Student: The target is a DUF2185 domain-containing protein.

Target sequence: MEFKFKDSKNTACFVCNHIFDKSKSVLYVTHDSDGYWQFLCGEDHHTEDDIKVISLLQAVQLDNTINDLYEMPLNVGAERKSITEKWEPFKMND

Starting nanobody, numbered sequentially: EVQLVESGGGVVQPGGSLRLSCAASGFAFSLFKMYWYRQAAGIERELIASITRSGSAKYVDSVKGRFTISRDNSENTMYLQMNSLRAEDTGLYYCARPKRPGGPLTEENLYWGQGTLVTVSS

Tutor: All structures and binding effects here are computed predictions, not measurements.

Student: What happens with the nanobody mutations Tyr35 to Arg and Gly102 to Trp?

Tutor: Tyr35 hydrogen-bonds to the backbone of target Asn93, while Gly102, in CDR3, grazes target Tyr28, Phe90, Met92 and Asn93. The mutant is predicted to impair binding severely. It has no reliable pose, but tryptophan may be too bulky here.

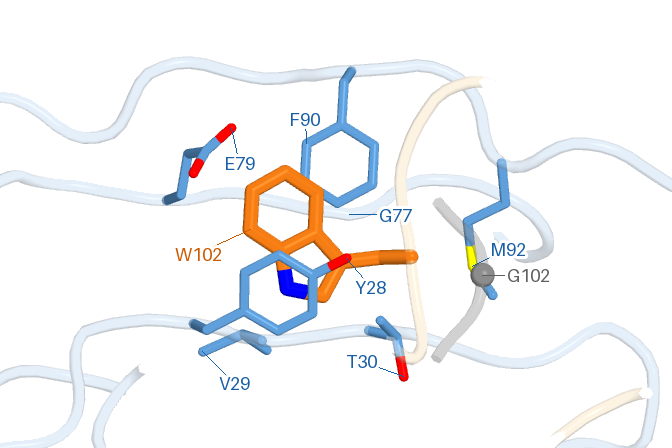
Gly102 to Trp, with the old residue gray, the new orange, and target residues including Tyr28, Phe90 and Met92 blue. These views use one predicted model apiece and draw its polar contacts as dashes; the description keeps to bonds found in a majority of the models.

Student: And Ala28 to Asn with Gly103 to Tyr?

Tutor: Ala28, in CDR1, bonds backbone to backbone with target His46 and nestles against Thr47, Glu48 and Ile51. Gly103's backbone bonds to target Asn93. The pair comes out behind in the prediction, with uncertain placement. Larger side chains may disturb these close backbone approaches.

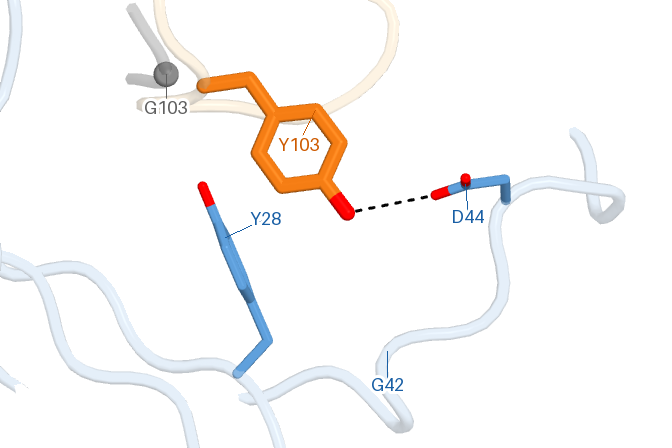
Gly103 to Tyr, with target Tyr28, Gly42 and Asp44.

Student: Leu31 to Pro with Lys33 to Gly?

Tutor: Leu31 touches target Phe14, Gln38 and Ile51, its backbone bonding to Gln38. Lys33 forms a salt bridge with target Asp94. The change is predicted to destabilize the complex. No clear pose emerges, but losing both hydrophobic bulk and a charge pair could explain it.

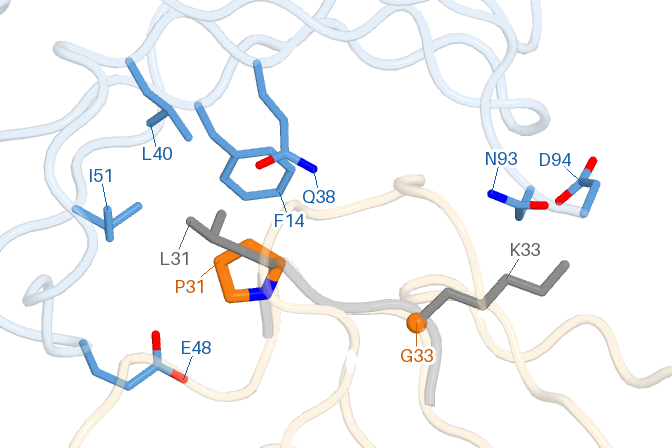
Leu31 to Pro and Lys33 to Gly, with target Phe14, Gln38 and Asp94.

Student: What about Arg53 to Trp with Arg100 to Tyr?

Tutor: Arg53, in CDR2, lies against target Phe14 and Tyr36 and pairs with Asp32 and Asp34. Arg100 contacts target Tyr28 and Gly42 and pairs with Asp44 and Glu79. This mutant comes out far behind in the prediction. Its contacts are unresolved, though neither aromatic can supply those salt bridges.

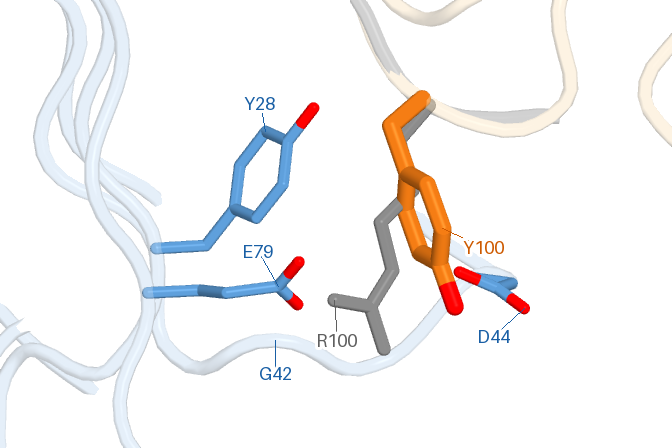
Arg100 to Tyr, with target Tyr28, Asp44 and Glu79.

Student: And Arg100 to Tyr with Leu105 to Gln?

Tutor: Arg100 holds its acidic partners, and Leu105 rests on target Asn93. Replacing them is predicted to impair binding and leaves no dependable pose. The shared loss of Arg100 is suspect, but it is not isolated.

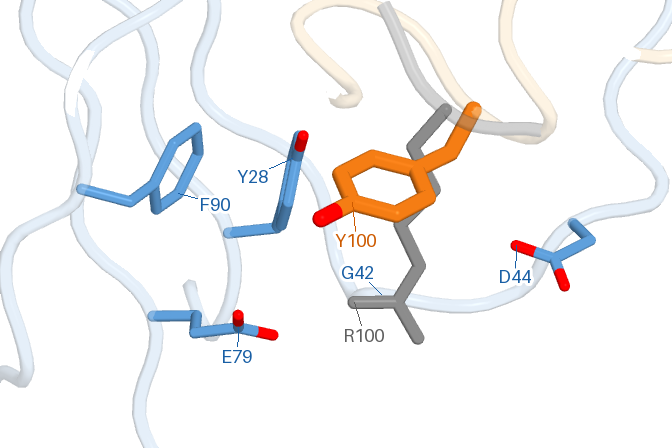
Arg100 to Tyr, with target Tyr28, Glu79 and Phe90.

Student: Ser30 to Thr with Gly102 to Ser?

Tutor: Ser30 hydrogen-bonds to target Glu48 through backbone and side chain, while Gly102 makes only glancing contact. The mutant is predicted to destabilize the complex greatly. With no trustworthy pose, one guess is that position 102 has no room for a side chain.

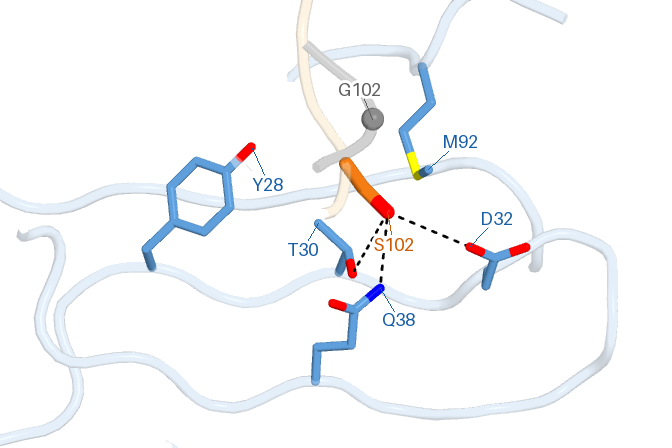
Gly102 to Ser, with target Tyr28, Thr30 and Met92.

Student: How about Phe27 to Gln with Lys99 to Tyr?

Tutor: Phe27 brushes target His46, Thr47 and Glu48, and Lys99 brushes target Asp44. The prediction is about level, so the start remains the incumbent. Gln27 meets target His45, Tyr99 finds no lasting partner, and Arg100 loses its packing against target Gly42. Both mutated positions seem peripheral.

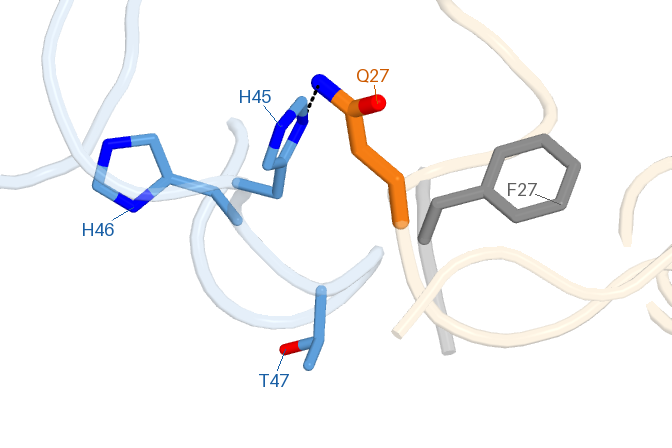
Phe27 to Gln, with target His45, His46 and Thr47.

Student: Arg53 to Phe with Gly103 to Arg?

Tutor: Arg53 spans the target's aromatic and acidic patch, and Gly103 bonds to target Asn93. Predicted binding is essentially unchanged, and neither mutation is kept. Phe53 sits against target Phe14, Asp32 and Tyr36, while binder Thr52 and Ser56 gain bonds to target Asp34. Arg103 trades the Asn93 bond for target Tyr28, Phe90 and Glu79, and binder Tyr35 also loses its Asn93 bond. Gains and losses may cancel.

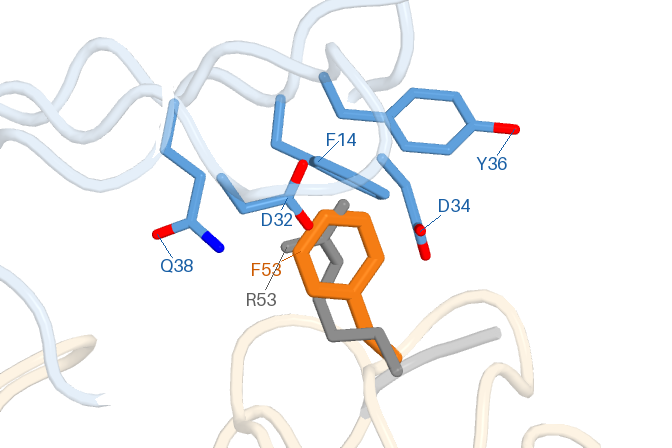
Arg53 to Phe, with target Phe14, Asp32 and Tyr36.

Student: Phe27 to Arg with Arg100 to Pro?

Tutor: Phe27 skims the target's His46 loop, whereas Arg100 reaches target Asp44 and Glu79. The mutant comes out far behind in the prediction and cannot be placed reliably. Proline removes the charge and may distort CDR3.

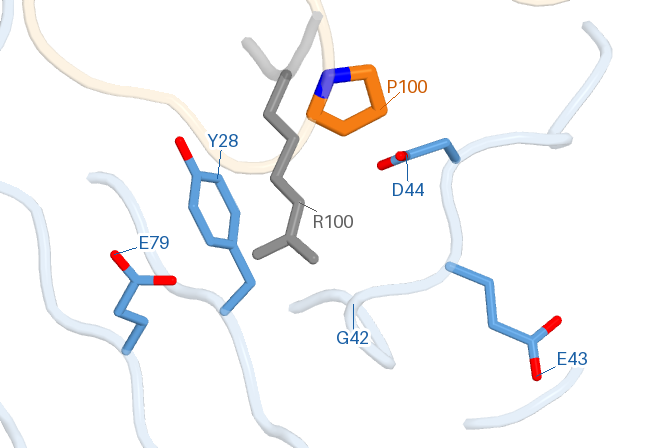
Arg100 to Pro, with target Tyr28, Asp44 and Glu79.

Student: And Pro101 to Tyr with Leu105 to Asn?

Tutor: Pro101 fits against target Gln38 and Leu40, its backbone bonding to Tyr28. Leu105 leans on target Asn93. This is predicted to impair binding. The geometry is uncertain, but proline's compact ring may help shape the loop.

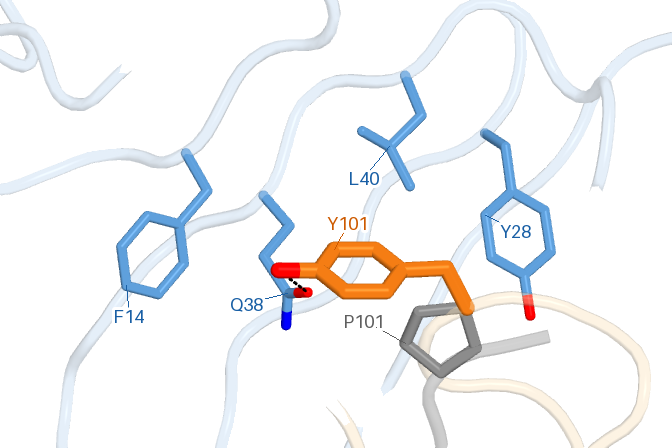
Pro101 to Tyr, with target Tyr28, Gln38 and Leu40.

Student: Phe29 to Leu with Arg100 to Asp?

Tutor: Phe29 scarcely reaches target Glu48, and Arg100 has its salt bridges. The pair is predicted to destabilize the complex sharply. No convincing pose results, though aspartate would plausibly repel target Asp44 and Glu79.

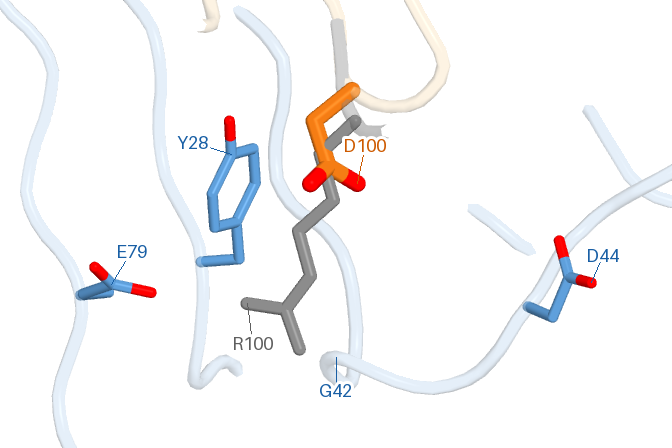
Arg100 to Asp, with target Asp44 and Glu79.

Student: Arg53 to Phe with Ser56 to Thr?

Tutor: Arg53 contacts target Phe14, Tyr36, Asp32 and Asp34, while Ser56 has no regular partner. The mutant is predicted to improve binding and becomes the incumbent. Phe53 covers target Phe14, Asp32 and Tyr36, and binder Thr52 and Thr56 bond to Asp34, although binder Tyr35 and Arg100 lose bonds to the target backbone. Aromatic packing and hydroxyl bonds may together outweigh the lost salt bridges.

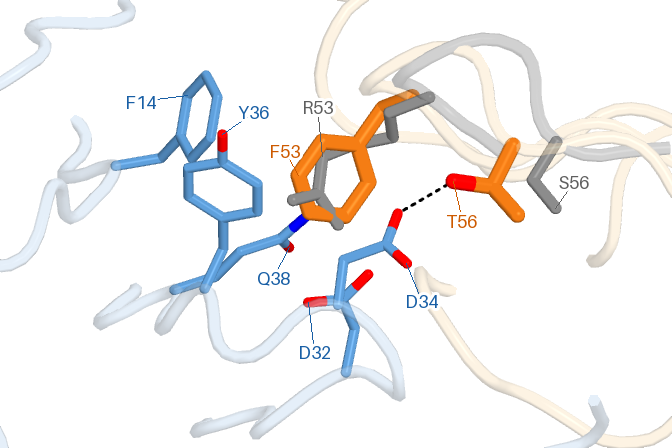
Arg53 to Phe and Ser56 to Thr, with target Phe14, Asp34 and Tyr36.

Student: From there, Gly26 to Tyr with Gly103 to Ala?

Tutor: Gly26 grazes target His46, and Gly103 bonds to target Asn93. This comes out behind in the prediction. Tyr26 makes no stable contact and Ala103 loses the bond, perhaps because it depends on glycine's flexibility.

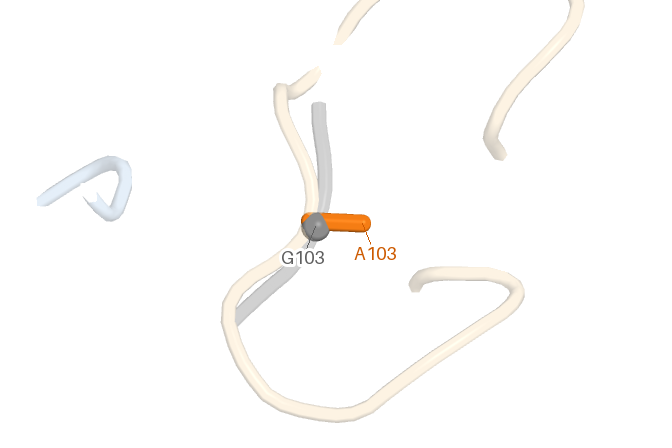
Gly103 to Ala, with no target residue near enough to draw.

Student: Gly26 to His with Ala28 to His?

Tutor: Both adjoin target His46, Gly26 loosely and Ala28 through its backbone bond. The mutant is predicted to impair binding greatly. Its placement is unclear, but histidine may not fit alanine's snug site.

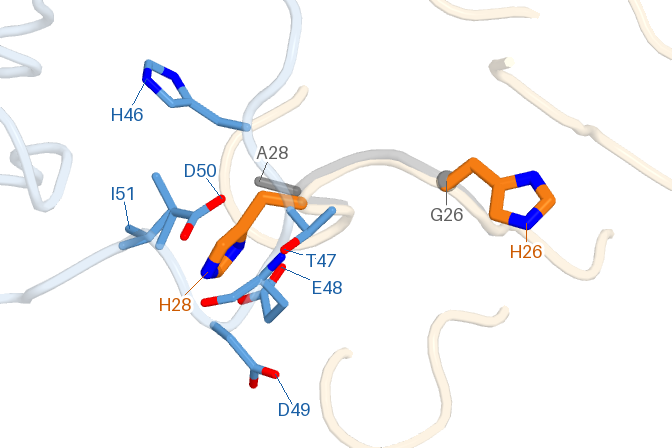
Gly26 to His and Ala28 to His, with target His46, Glu48 and Ile51.

Student: What about Lys33 to Tyr with Gly103 to Met?

Tutor: In the incumbent, Lys33 bonds to the backbone of target Asp94, and Gly103 to target Asn93. The change is predicted to destabilize the complex. Tyr33 bonds to target Asp32 and touches Met92 and Asp94, but Met103 only skims target Tyr28. Losing the Asn93 bond or lysine's charge may outweigh the added packing.

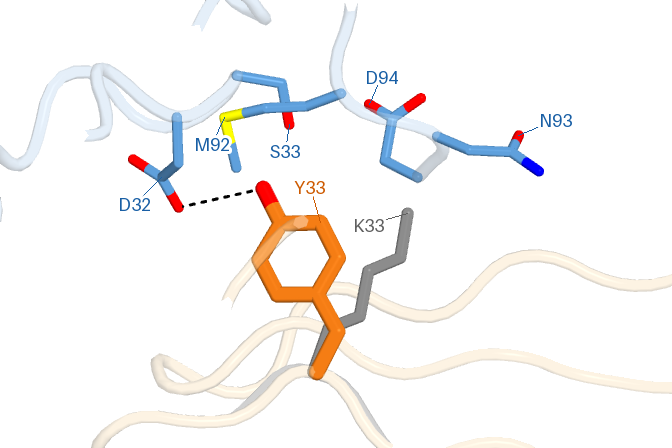
Lys33 to Tyr, with target Asp32, Met92 and Asp94.

Student: Phe27 to Asn with Ala28 to Arg?

Tutor: Phe27 lightly touches target His46 and Thr47, and Ala28 is tucked against that stretch. The mutant comes out far behind in the prediction, without a settled pose. Crowding at binder position 28 is again plausible.

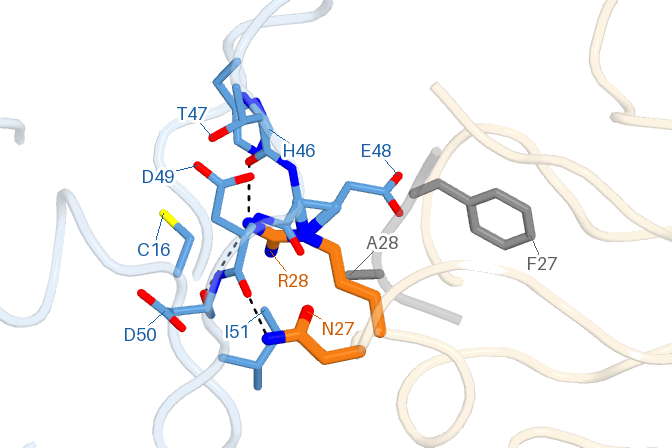
Phe27 to Asn and Ala28 to Arg, with target His46, Thr47 and Ile51.

Student: Phe53 to Arg with Gly103 to Arg?

Tutor: Phe53 lies on target Phe14, Asp32 and Tyr36, and Gly103 holds target Asn93. This is predicted to impair binding severely, with no reliable contacts to inspect. Arg103 is tolerated in the earlier mutant carrying Phe53, so the ring may offset a cost, although position 56 also differs.

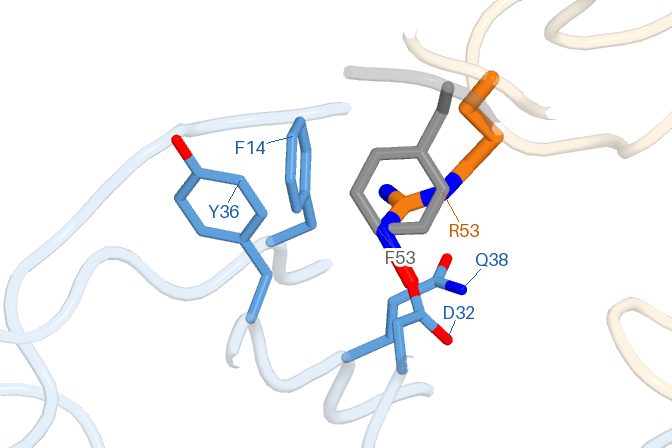
Phe53 to Arg, with target Phe14, Asp32 and Tyr36.

Student: Thr52 to Arg with Pro104 to Ile?

Tutor: Thr52 bonds to target Asp34, and Pro104 brushes target Asn93. The pair comes out behind in the prediction. Arg52 gains salt bridges to target Asp32 and Asp94, and Ile104 stays marginal. However, Thr52's bond is gone, as is binder Gly103's bond to Asn93, and these may matter more.

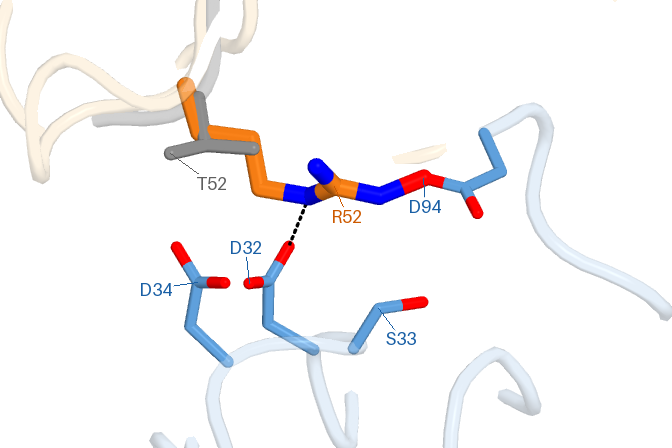
Thr52 to Arg, with target Asp32, Asp34 and Asp94.

Student: Ser30 to Ile with Tyr35 to Phe?

Tutor: Ser30 bonds to target Glu48, while Tyr35 now hardly reaches target Asn93. The mutant is predicted to stabilize the complex greatly and becomes the incumbent. Ile30 gives up Glu48 to meet target Phe14, and Phe35 settles against Asn93. Covering Phe14 and shedding an underused hydroxyl could both help, but their shares cannot be separated.

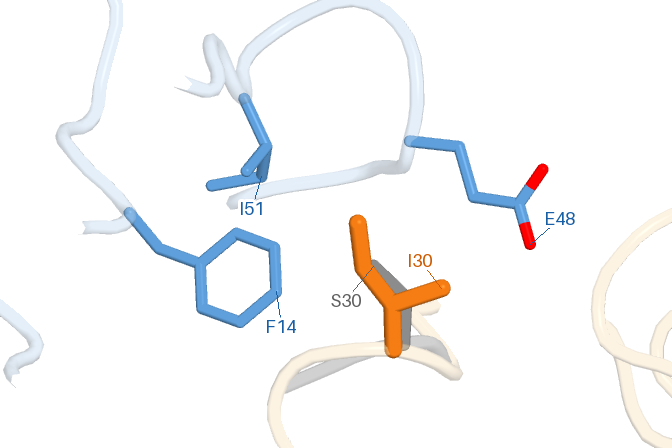
Ser30 to Ile, with target Phe14, Glu48 and Ile51.

Student: Which design is best overall?

Tutor: This incumbent, carrying Ser30 to Ile, Tyr35 to Phe, Arg53 to Phe and Ser56 to Thr. It comes out far ahead of the start in the prediction, with moderate confidence in its interface.

Its sequence: EVQLVESGGGVVQPGGSLRLSCAASGFAFILFKMFWYRQAAGIERELIASITFSGTAKYVDSVKGRFTISRDNSENTMYLQMNSLRAEDTGLYYCARPKRPGGPLTEENLYWGQGTLVTVSS

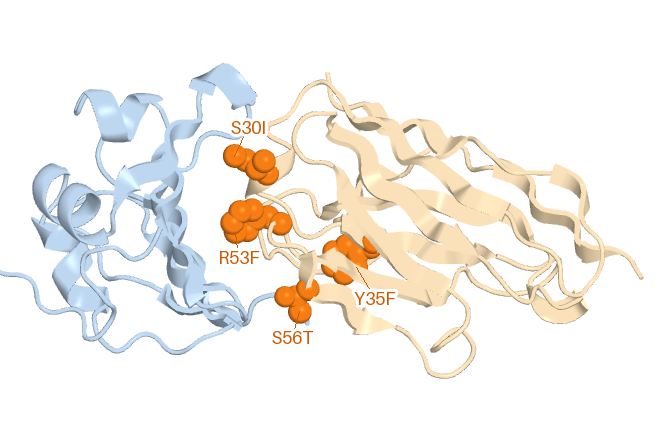
The final complex, with the target pale blue, the binder pale orange and the changed side chains as orange spheres.

Student: What does this target want from a binder?

Tutor: The predictions favor hydrophobic side chains around target Phe14, supplied by binder Ile30, Leu31 and Phe53, and small hydroxyl-bearing residues at 52, 54 and 56 facing target Asp34. They favor a positive Arg100 toward target Glu79, Pro101 beside target Tyr28, and Phe35 and Leu105 against target Asn93. Where the binder's backbone makes the bonds at Ala28, Gly102 and Gly103, small residues appear best. They disfavor adding bulk there, removing Arg100's charge, or trading established hydrogen bonds for extra salt bridges. Because the mutations come in pairs, each single-position preference remains an inference.